# Editing a minibinder against a MarR family regulator

The starting design is a helical minibinder of 69 residues, and its target is a MarR family winged helix-turn-helix transcriptional regulator from Desulfocapsaceae. Every structure and outcome below is a computed prediction, with no experiment behind it.

Target sequence: MQQCHSDSIGRLMYMGTMALKKYLESRLRPYGLTAEQFQVLKNLSMNGGLPQSVVGEAVSKSPANITRILDRLEKKDYLERRDNPNDRRSSLVYLTNAGRDLMDKLLIELADLEEQVTKGIPAGNLAIMRNSLLQVLKNLDSYNNDGGTQE

Starting design: EFFFSLKPKQLKKILRRAAKKVLNKLKNPEDKKALKEILKAIKTSKGSKKSLQKIARRFKAIIKYIKKQ

A model of the two together, with the target as the first chain:
């Protein structure tokens, strides 16, 4: 993390997000995974089979990007595509046994990640921080949906 | 969400599955006993995130010990 010189709330949220991503990727490096590859596998581990378009939407990736991510994970034998019995034009994406074993290990490894990141913050302060961030997200959702009009 | 909270119910299911898979592959009786204790702890857990995270740390420590042998 680079030095923080001026600490607006917006800058702190941006820097926090960047630092969290960097930390997650350092924890994923021994497994040869990027954060987006982890996100795809995580969504599949929480669900049975998912259409490829649904996976792309869940991780906010374009169809071209999700195809490339899925191709790379399939080459690693972490997922496979099967025919969709309800729609022959779409593929269902499943974890392989190897993918499930990897994700079980990773999800256990990372189970206390938030506690590690928030270590030293009293529970009351964490509650205040959570509620404050939720209000910020609510305000931004309102502005983005309403064209940003504010009195 | 890629940076996340894993819900307690999900963590419990994942822990049980991983511990059973390791137990089925083990040959050493002492290692098997340690994993059986993990499975018992999962079963009797209140299911809180904190209690399951403690069990997860115990499981990881046991796996690390077994791999060093």
């Amino acid at each position: 993390m680079q030095q923080c010189h001026s600490d607006s709330i917006g800058r702190l949220m941006y820097m926090g997000t960047m630092a969290l991503k960097k930390y997650l990727e350092s924890r994923l490096r021994p497994y040869g995974l990027t954060a987006e590859q982890f996100q795809v596998l995580k969504n599949l581990s929480m669900n049975g089979g998912l259409p490829q378009s649904v996976v792309g939407e869940a991780v906010s990736k374009s169809p071209a990007n999700i195809t490339r991510i899925l191709d790379r994970l399939e080459k690693k034998d972490y997922l496979e595509r099967r025919d969709n019995p309800n729609d022959r034009r779409s593929s269902l994406v499943y974890l392989t046994n190897a993918g499930r074993d990897l994700m079980d290990k990773l999800l256990i490894e990372l189970a206390d990640l938030e506690e590690q990141v928030t270590k030293g913050i009293p529970a009351g302060n964490l509650a205040i921080m959570r509620n404050s961030l939720l209000q910020v997200l609510k305000n931004l959702d309102s502005y983005n949906n309403d064209g940003g009009t504010q009195e | 969400e890629f940076f996340f909270s894993l819900k307690p119910k999900q963590l419990k299911k994942i822990l049980r599955r991983a511990a059973k898979k390791v137990l089925n592959k083990l040959k050493n009786p002492e290692d098997k006993k340690a994993l059986k204790e993990i499975l018992k702890a999962i079963k009797t857990s209140k299911g809180s995130k904190k209690s399951l995270q403690k069990i997860a740390r115990r499981f990881k420590a046991i796996i690390k010990y077994i791999k060093k042998q």

The binder's N-terminal loop lays F2, F3, F4 and L6 against the target. Along helix 1, L11, I14 and L15 cover target L107, I108 and A111, while R17 and K21 form salt bridges with target D104 and D101. From helix 3, F59 and K60 also touch target I108, and Q53 hydrogen-bonds to the backbone of target A111.

Each round edits the best design so far, called the parent. All edits are to the binder.

## Round 1: F4V, I14N

F4V with I14N ranks far worse, and no reliable pose emerges. In the parent, F4 rests on target F38 and L110, and I14 on target D104, L107 and I108. Shrinking the first and making the second polar probably costs hydrophobic contact, though their shares cannot be separated.

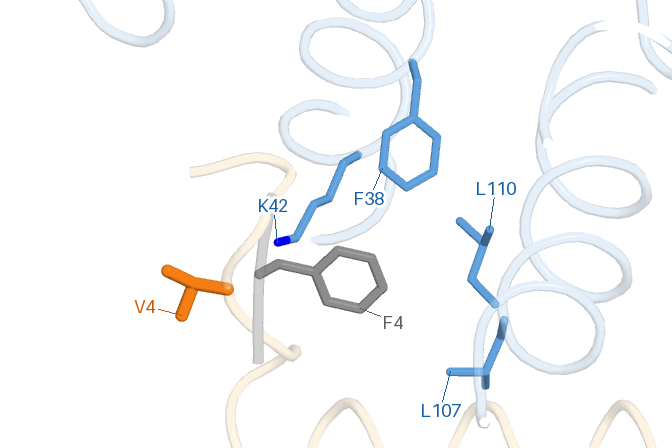
F4V near target F38, K42, L107 and L110, with the old side chain gray, the new one orange and target residues blue. Only one of the repeated predictions is pictured each time, with dashes for its possible hydrogen bonds; the text goes by what most predictions agree on, which may be fewer bonds.

## Round 2: F2R, R57K

F2R and R57K are predicted to weaken binding. Loop residue 2 gives up its packing against target K21, A35 and Q39 for a backbone hydrogen bond to target K42. On helix 3, residue 57 merely shifts from grazing target D112 to grazing E115. The parent stays.

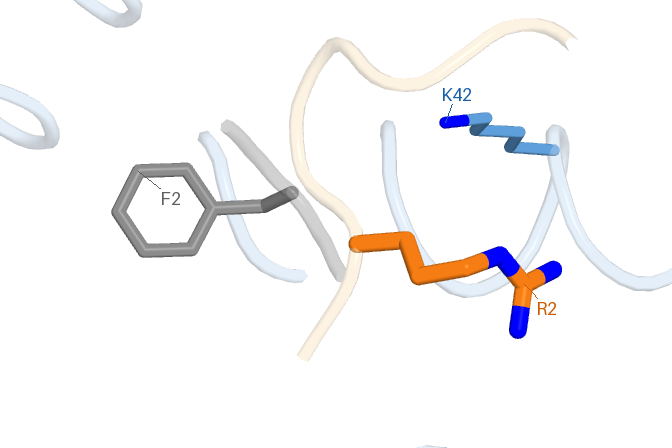
F2R near target K42, with the old binder laid onto the new pose.

## Round 3: F2Q, F4S

With F2Q and F4S, predicted affinity falls. Q2 lies against target L24 and Q39, and S4 hydrogen-bonds to target K42 instead of covering F38 and L110. These polar replacements apparently cannot make up for losing both aromatic rings.

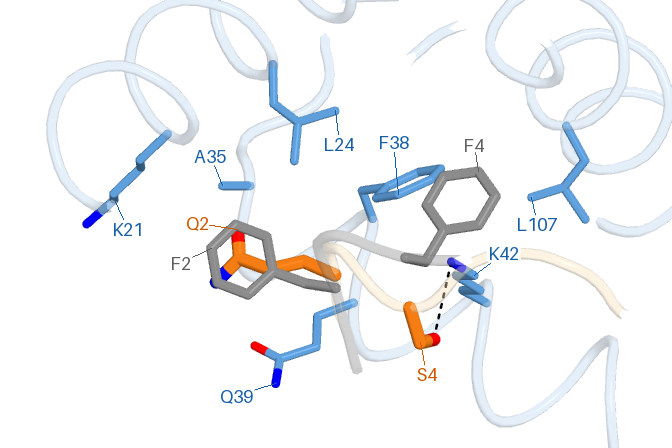
F2Q and F4S with target K21, L24, A35, F38, Q39, K42 and L107.

## Round 4: A19S, Q53L

The pair A19S and Q53L ranks better and becomes the parent. Residue 53 trades its hydrogen bond to the backbone of target A111 for packing against A111 and D112, and alanine's methyl group is a natural partner for leucine. Helix 1 residue 19 has no lasting target contact in either form, so Q53L is the likelier cause, though it is not tested alone.

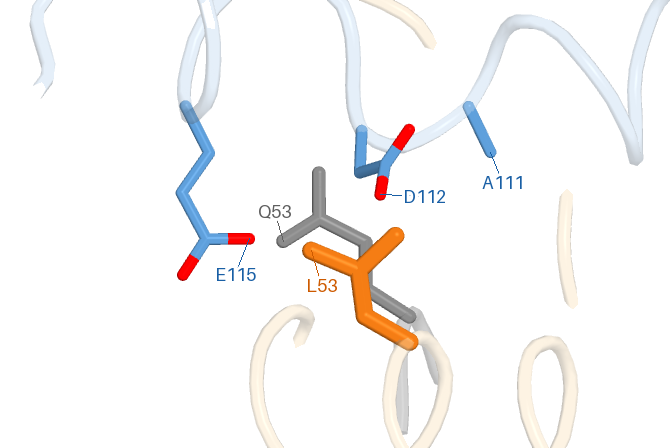
Q53L beside target A111, D112 and E115.

## Round 5: G47D, L53I, F59Y, K60R

Predicted affinity rises with G47D, L53I, F59Y and K60R, and all four are carried forward. Where K60 only packed against target I108 and E109, R60 also hydrogen-bonds to their backbone and forms a salt bridge with D112. Arginine's broad guanidinium group suits such a cluster of oxygens, which may explain the gain. I53 and Y59 keep their predecessors' contacts, loop residue D47 makes no steady one, and binder R57 now leans on target D112.

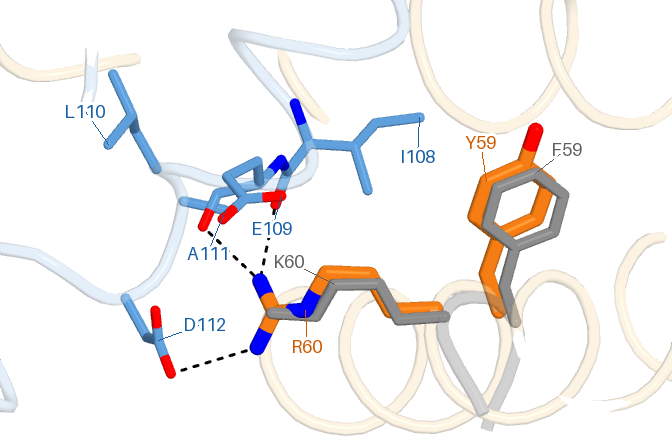
K60R and F59Y with target I108, E109, L110, A111 and D112.

## Round 6: L11A, L15E, R57I

Combining L11A, L15E and R57I sharply lowers predicted affinity and leaves no dependable pose. The edits shorten the side chain on target A111, put a charge where leucine met I108, and remove the arginine that paired with D112 and E115. Any of these could contribute.

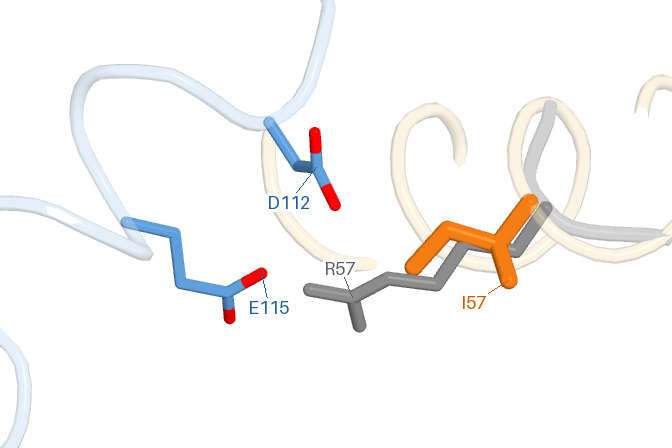
R57I near target D112 and E115, with the variant laid onto the parent's pose.

## Round 7: K7P, L52V, R57K

K7P, L52V and R57K are predicted to strengthen binding, giving a new parent. K57 still lies on target D112 and pairs with E115, but loses arginine's salt bridge to D112. Residues 7 and 52 have no steady target contact before or after. Proline might stiffen the loop, but the contacts do not explain the improvement.

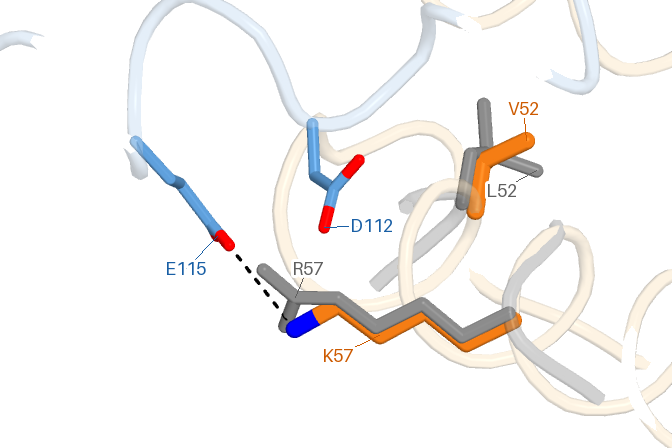
R57K and L52V with target D112 and E115.

## Round 8: L6P, Q10V, K36R, I53L

L6P, Q10V, K36R and I53L leave the ranking about level, so the parent stays. P6 keeps target L107 but loses M46, while binder F2 moves onto target K42, M46 and L107, perhaps compensating. V10 still meets target M46, and R36 on helix 2 stays off the interface. L53 touches the same residues as I53, suggesting that either serves.

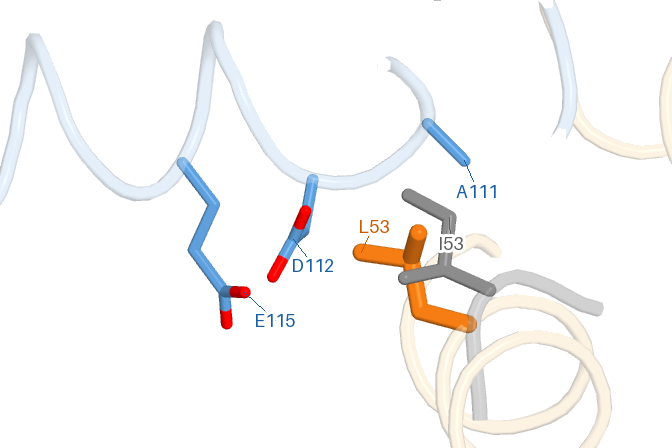
I53L beside target A111, D112 and E115.

## Round 9: E1G, P7W, L15Y, K57D

The set E1G, P7W, L15Y and K57D ranks far worse, and its pose is uncertain. Residues 1 and 7 had no steady target contact. Tyrosine may be too bulky where L15 met target I108, and aspartate at 57 would face like charges on target D112 and E115.

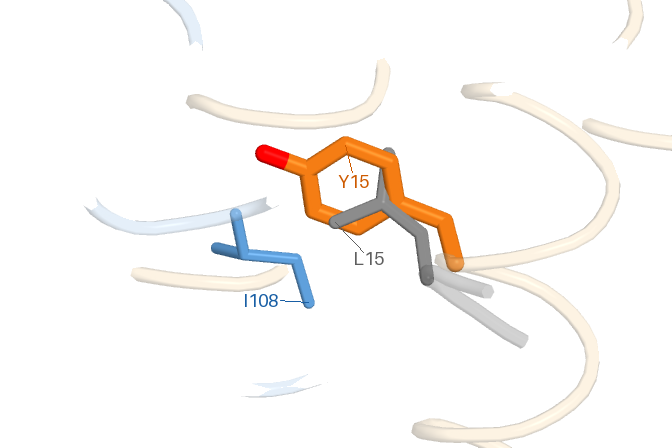
L15Y beside target I108.

## Round 10: L15T, A18L

Predicted affinity drops with L15T and A18L. T15 still touches target I108, and L18 presses on D104, K105 and I108, where alanine made only glancing contact. Binder A56 also reaches target I108, but binder I14 loses it, and binder K21 no longer packs on target D101. The larger residue at 18 may displace its helix 1 neighbours.

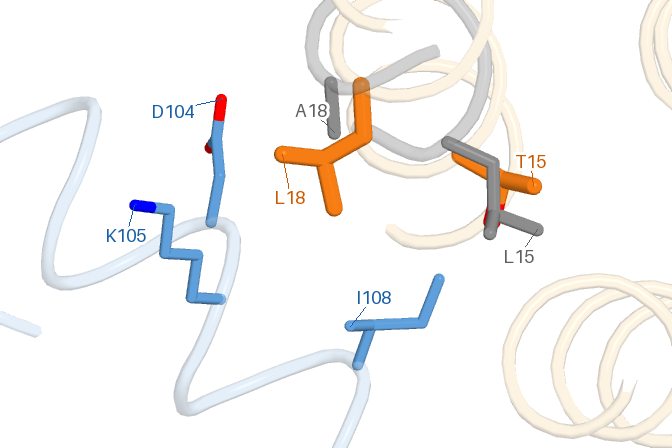
A18L and L15T with target D104, K105 and I108.

## Round 11: F4G, I14V, A56V, K57A

Together, F4G, I14V, A56V and K57A rank worse. F4 lay on target K42 in this parent, whereas glycine only skims the surface. A57 gives up target D112 and the salt bridge to E115. V14 keeps isoleucine's partners and V56 settles on target A111, so the losses at 4 and 57 are the likelier causes.

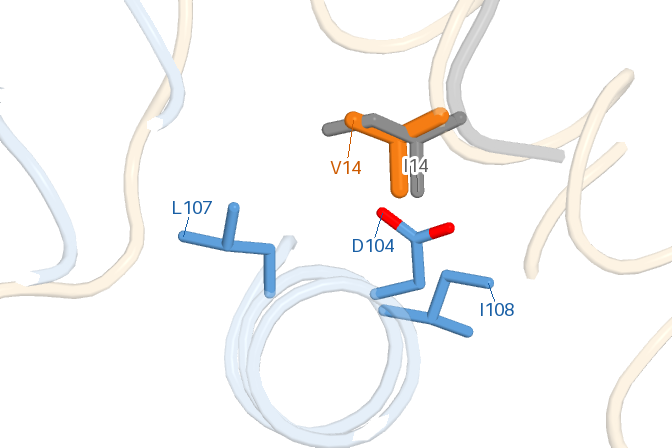
I14V with target D104, L107 and I108.

## Round 12: I14V, Y65K

I14V with Y65K makes little difference to predicted affinity, and neither is kept. V14 again covers target D104, L107 and I108, while residue 65 on helix 3 has no steady target contact. Valine thus seems adequate at 14, which points to the other edits in round 11.

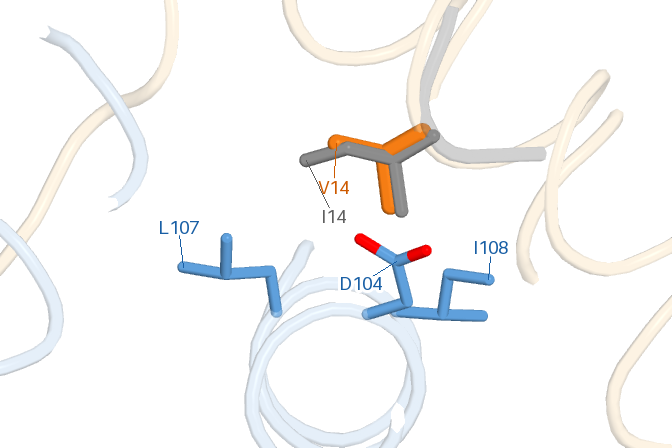
I14V beside target D104, L107 and I108.

## Round 13: E1G, F2A, R17E

E1G, F2A and R17E are predicted to weaken binding greatly. R17 formed a salt bridge with target D104 and packed against R100 despite their like charges; E17 holds neither. Binder L6 also leaves target M46, and binder K21 loses its packing on target D101. Residue 1 stays free, and residue 2 swaps a faint touch on target E114 for a backbone hydrogen bond to K42. The charge reversal beside target D104 is the most plausible cause.

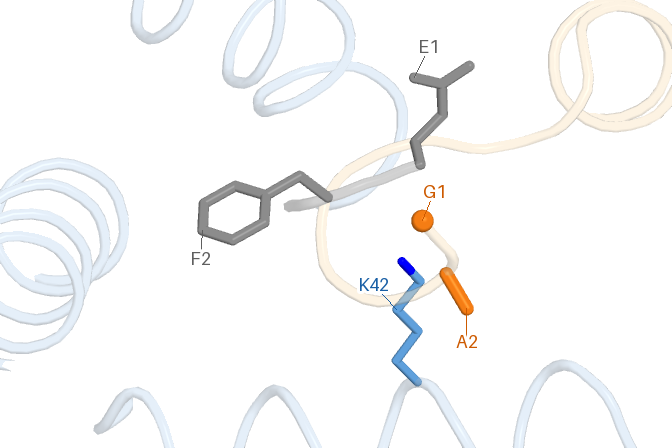
F2A and E1G near target K42, with the old binder laid onto the new pose.

## Round 14: F2S, F3Y

With F2S and F3Y, the design ranks about the same and is not adopted. S2 hydrogen-bonds to target E114 and, through a backbone bond, to K42. Y3 keeps target L20 and adds L24 and Q39, though binder K21 loses its packing on target D101. The ring at 2 appears dispensable in this setting.

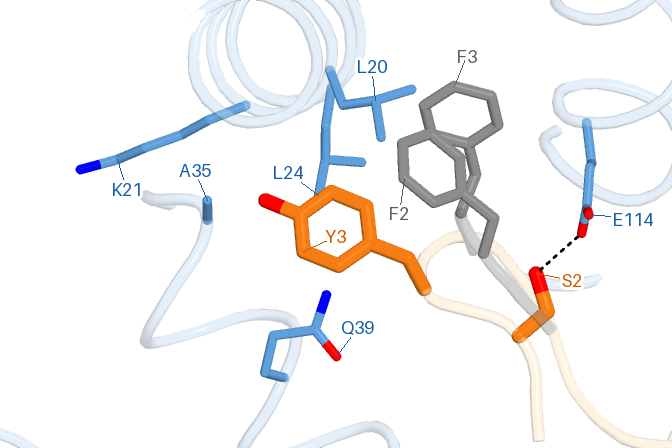
F3Y and F2S with target L20, K21, L24, A35, Q39 and E114, the old binder laid onto the new pose.

## Round 15: F3Y, I14V, D31N

Predicted affinity holds steady with F3Y, I14V and D31N, and the parent remains. This time Y3 leaves target L20 for packing and a backbone hydrogen bond with K42, suggesting a loop with several comparable arrangements. V14 retains its partners, and N31 on helix 2 makes no steady target contact.

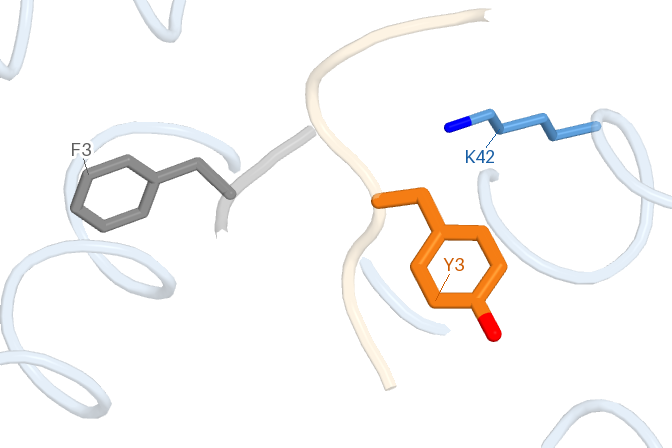
F3Y near target K42, with the old binder laid onto the new pose.

## Round 16: L15F, R17W, R60A

L15F, R17W and R60A rank far worse, with no trustworthy pose. Phenylalanine adds bulk beside target I108, tryptophan cannot form a salt bridge with D104, and alanine cannot reproduce R60's bonds to I108, E109 and D112. With both helices disturbed, no single edit can be blamed.

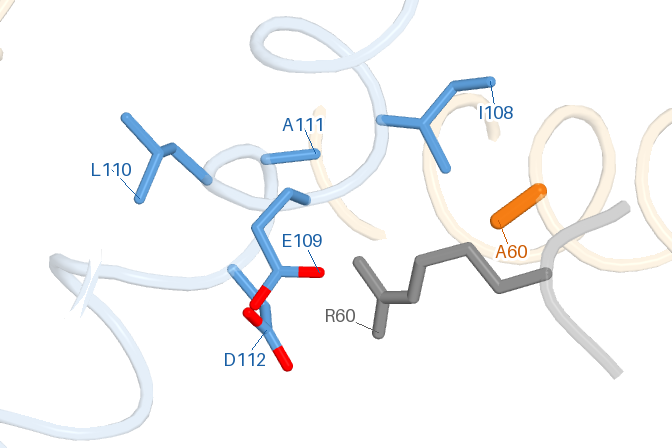
R60A with target I108, E109, L110, A111 and D112.

## Round 17: L6V, I14V, K54E

L6V, I14V and K54E leave predicted binding essentially unchanged and are not kept. V6 holds target L107 but loses M46, and V14 packs as before. On helix 3, E54 brings a like charge near target E115, while binder S5 gains a backbone hydrogen bond to target K42. These changes may be small, or may cancel.

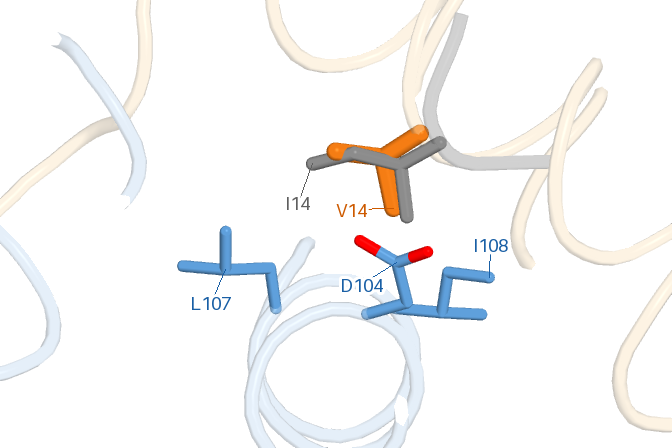
I14V against target D104, L107 and I108.

## Round 18: F2L, A18D, K21E, I53F

With F2L, A18D, K21E and I53F, predicted affinity falls steeply. Binder E21 replaces a salt bridge to target D101 with a like-charge encounter, and D18 also approaches D101, although it pairs with target K105. F53 keeps target A111 but exchanges D112 for E115. Binder K57 loses target D112 and E115, and binder R60 its hydrogen bond to E109. L2's new packing on target L20 and K21 does not appear to offset the likely repulsion and the disruption of helix 3 contacts.

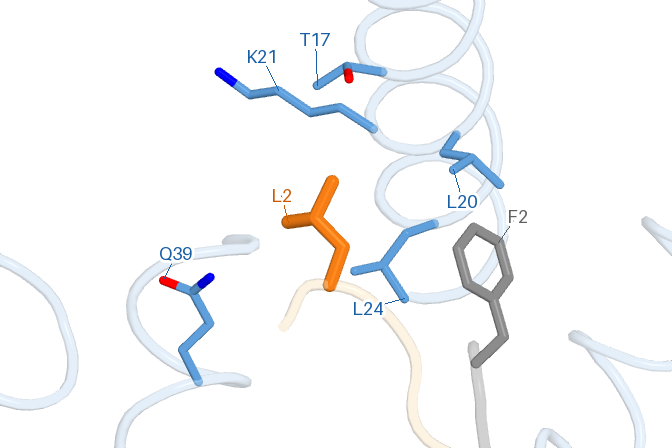
F2L with target T17, L20, K21, L24 and Q39, the old binder laid onto the new pose.

## The final design

The best design comes from round 7 and differs from the start by K7P, A19S, G47D, L52V, Q53I, R57K, F59Y and K60R. It ranks far better than the start, and its interface is predicted with confidence.

Final design: EFFFSLPPKQLKKILRRASKKVLNKLKNPEDKKALKEILKAIKTSKDSKKSVIKIAKRYRAIIKYIKKQ

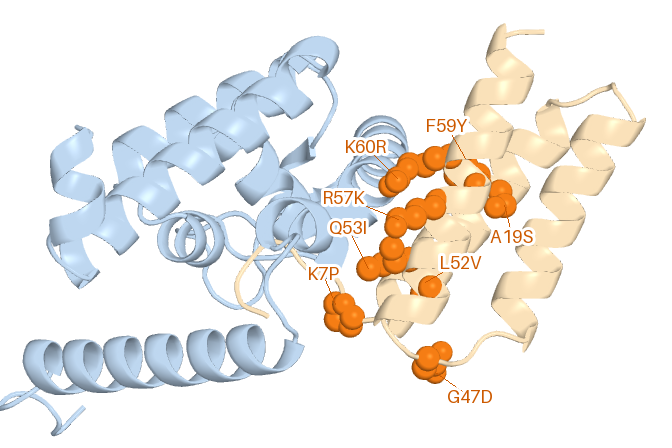
The whole final complex, with the target pale blue, the binder pale orange and side chains that differ from the start as orange spheres.

## What this target wants from a binder

The predictions favor aliphatic side chains over target L107, I108 and A111: leucine at binder positions 11 and 15, isoleucine or valine at 14, and leucine or isoleucine at 53. Every variant that replaces L15 ranks lower, as do those that replace A18, though always alongside other edits.

Around this core, they favor positive residues facing the target's acids. Binder R17 and K21 meet target D104 and D101, a lysine or arginine at 57 meets E115, and R60 reaches both D112 and the backbone of I108 and E109. The N-terminal loop is more forgiving at 2, 3 and 6, but every variant lacking F4 ranks lower.

The modelled results argue against acidic residues at binder positions 17, 18, 21 and 57, polar or aromatic replacements for L15, and small side chains at 4. Since the edits come in groups, these preferences remain inferences from recurring patterns.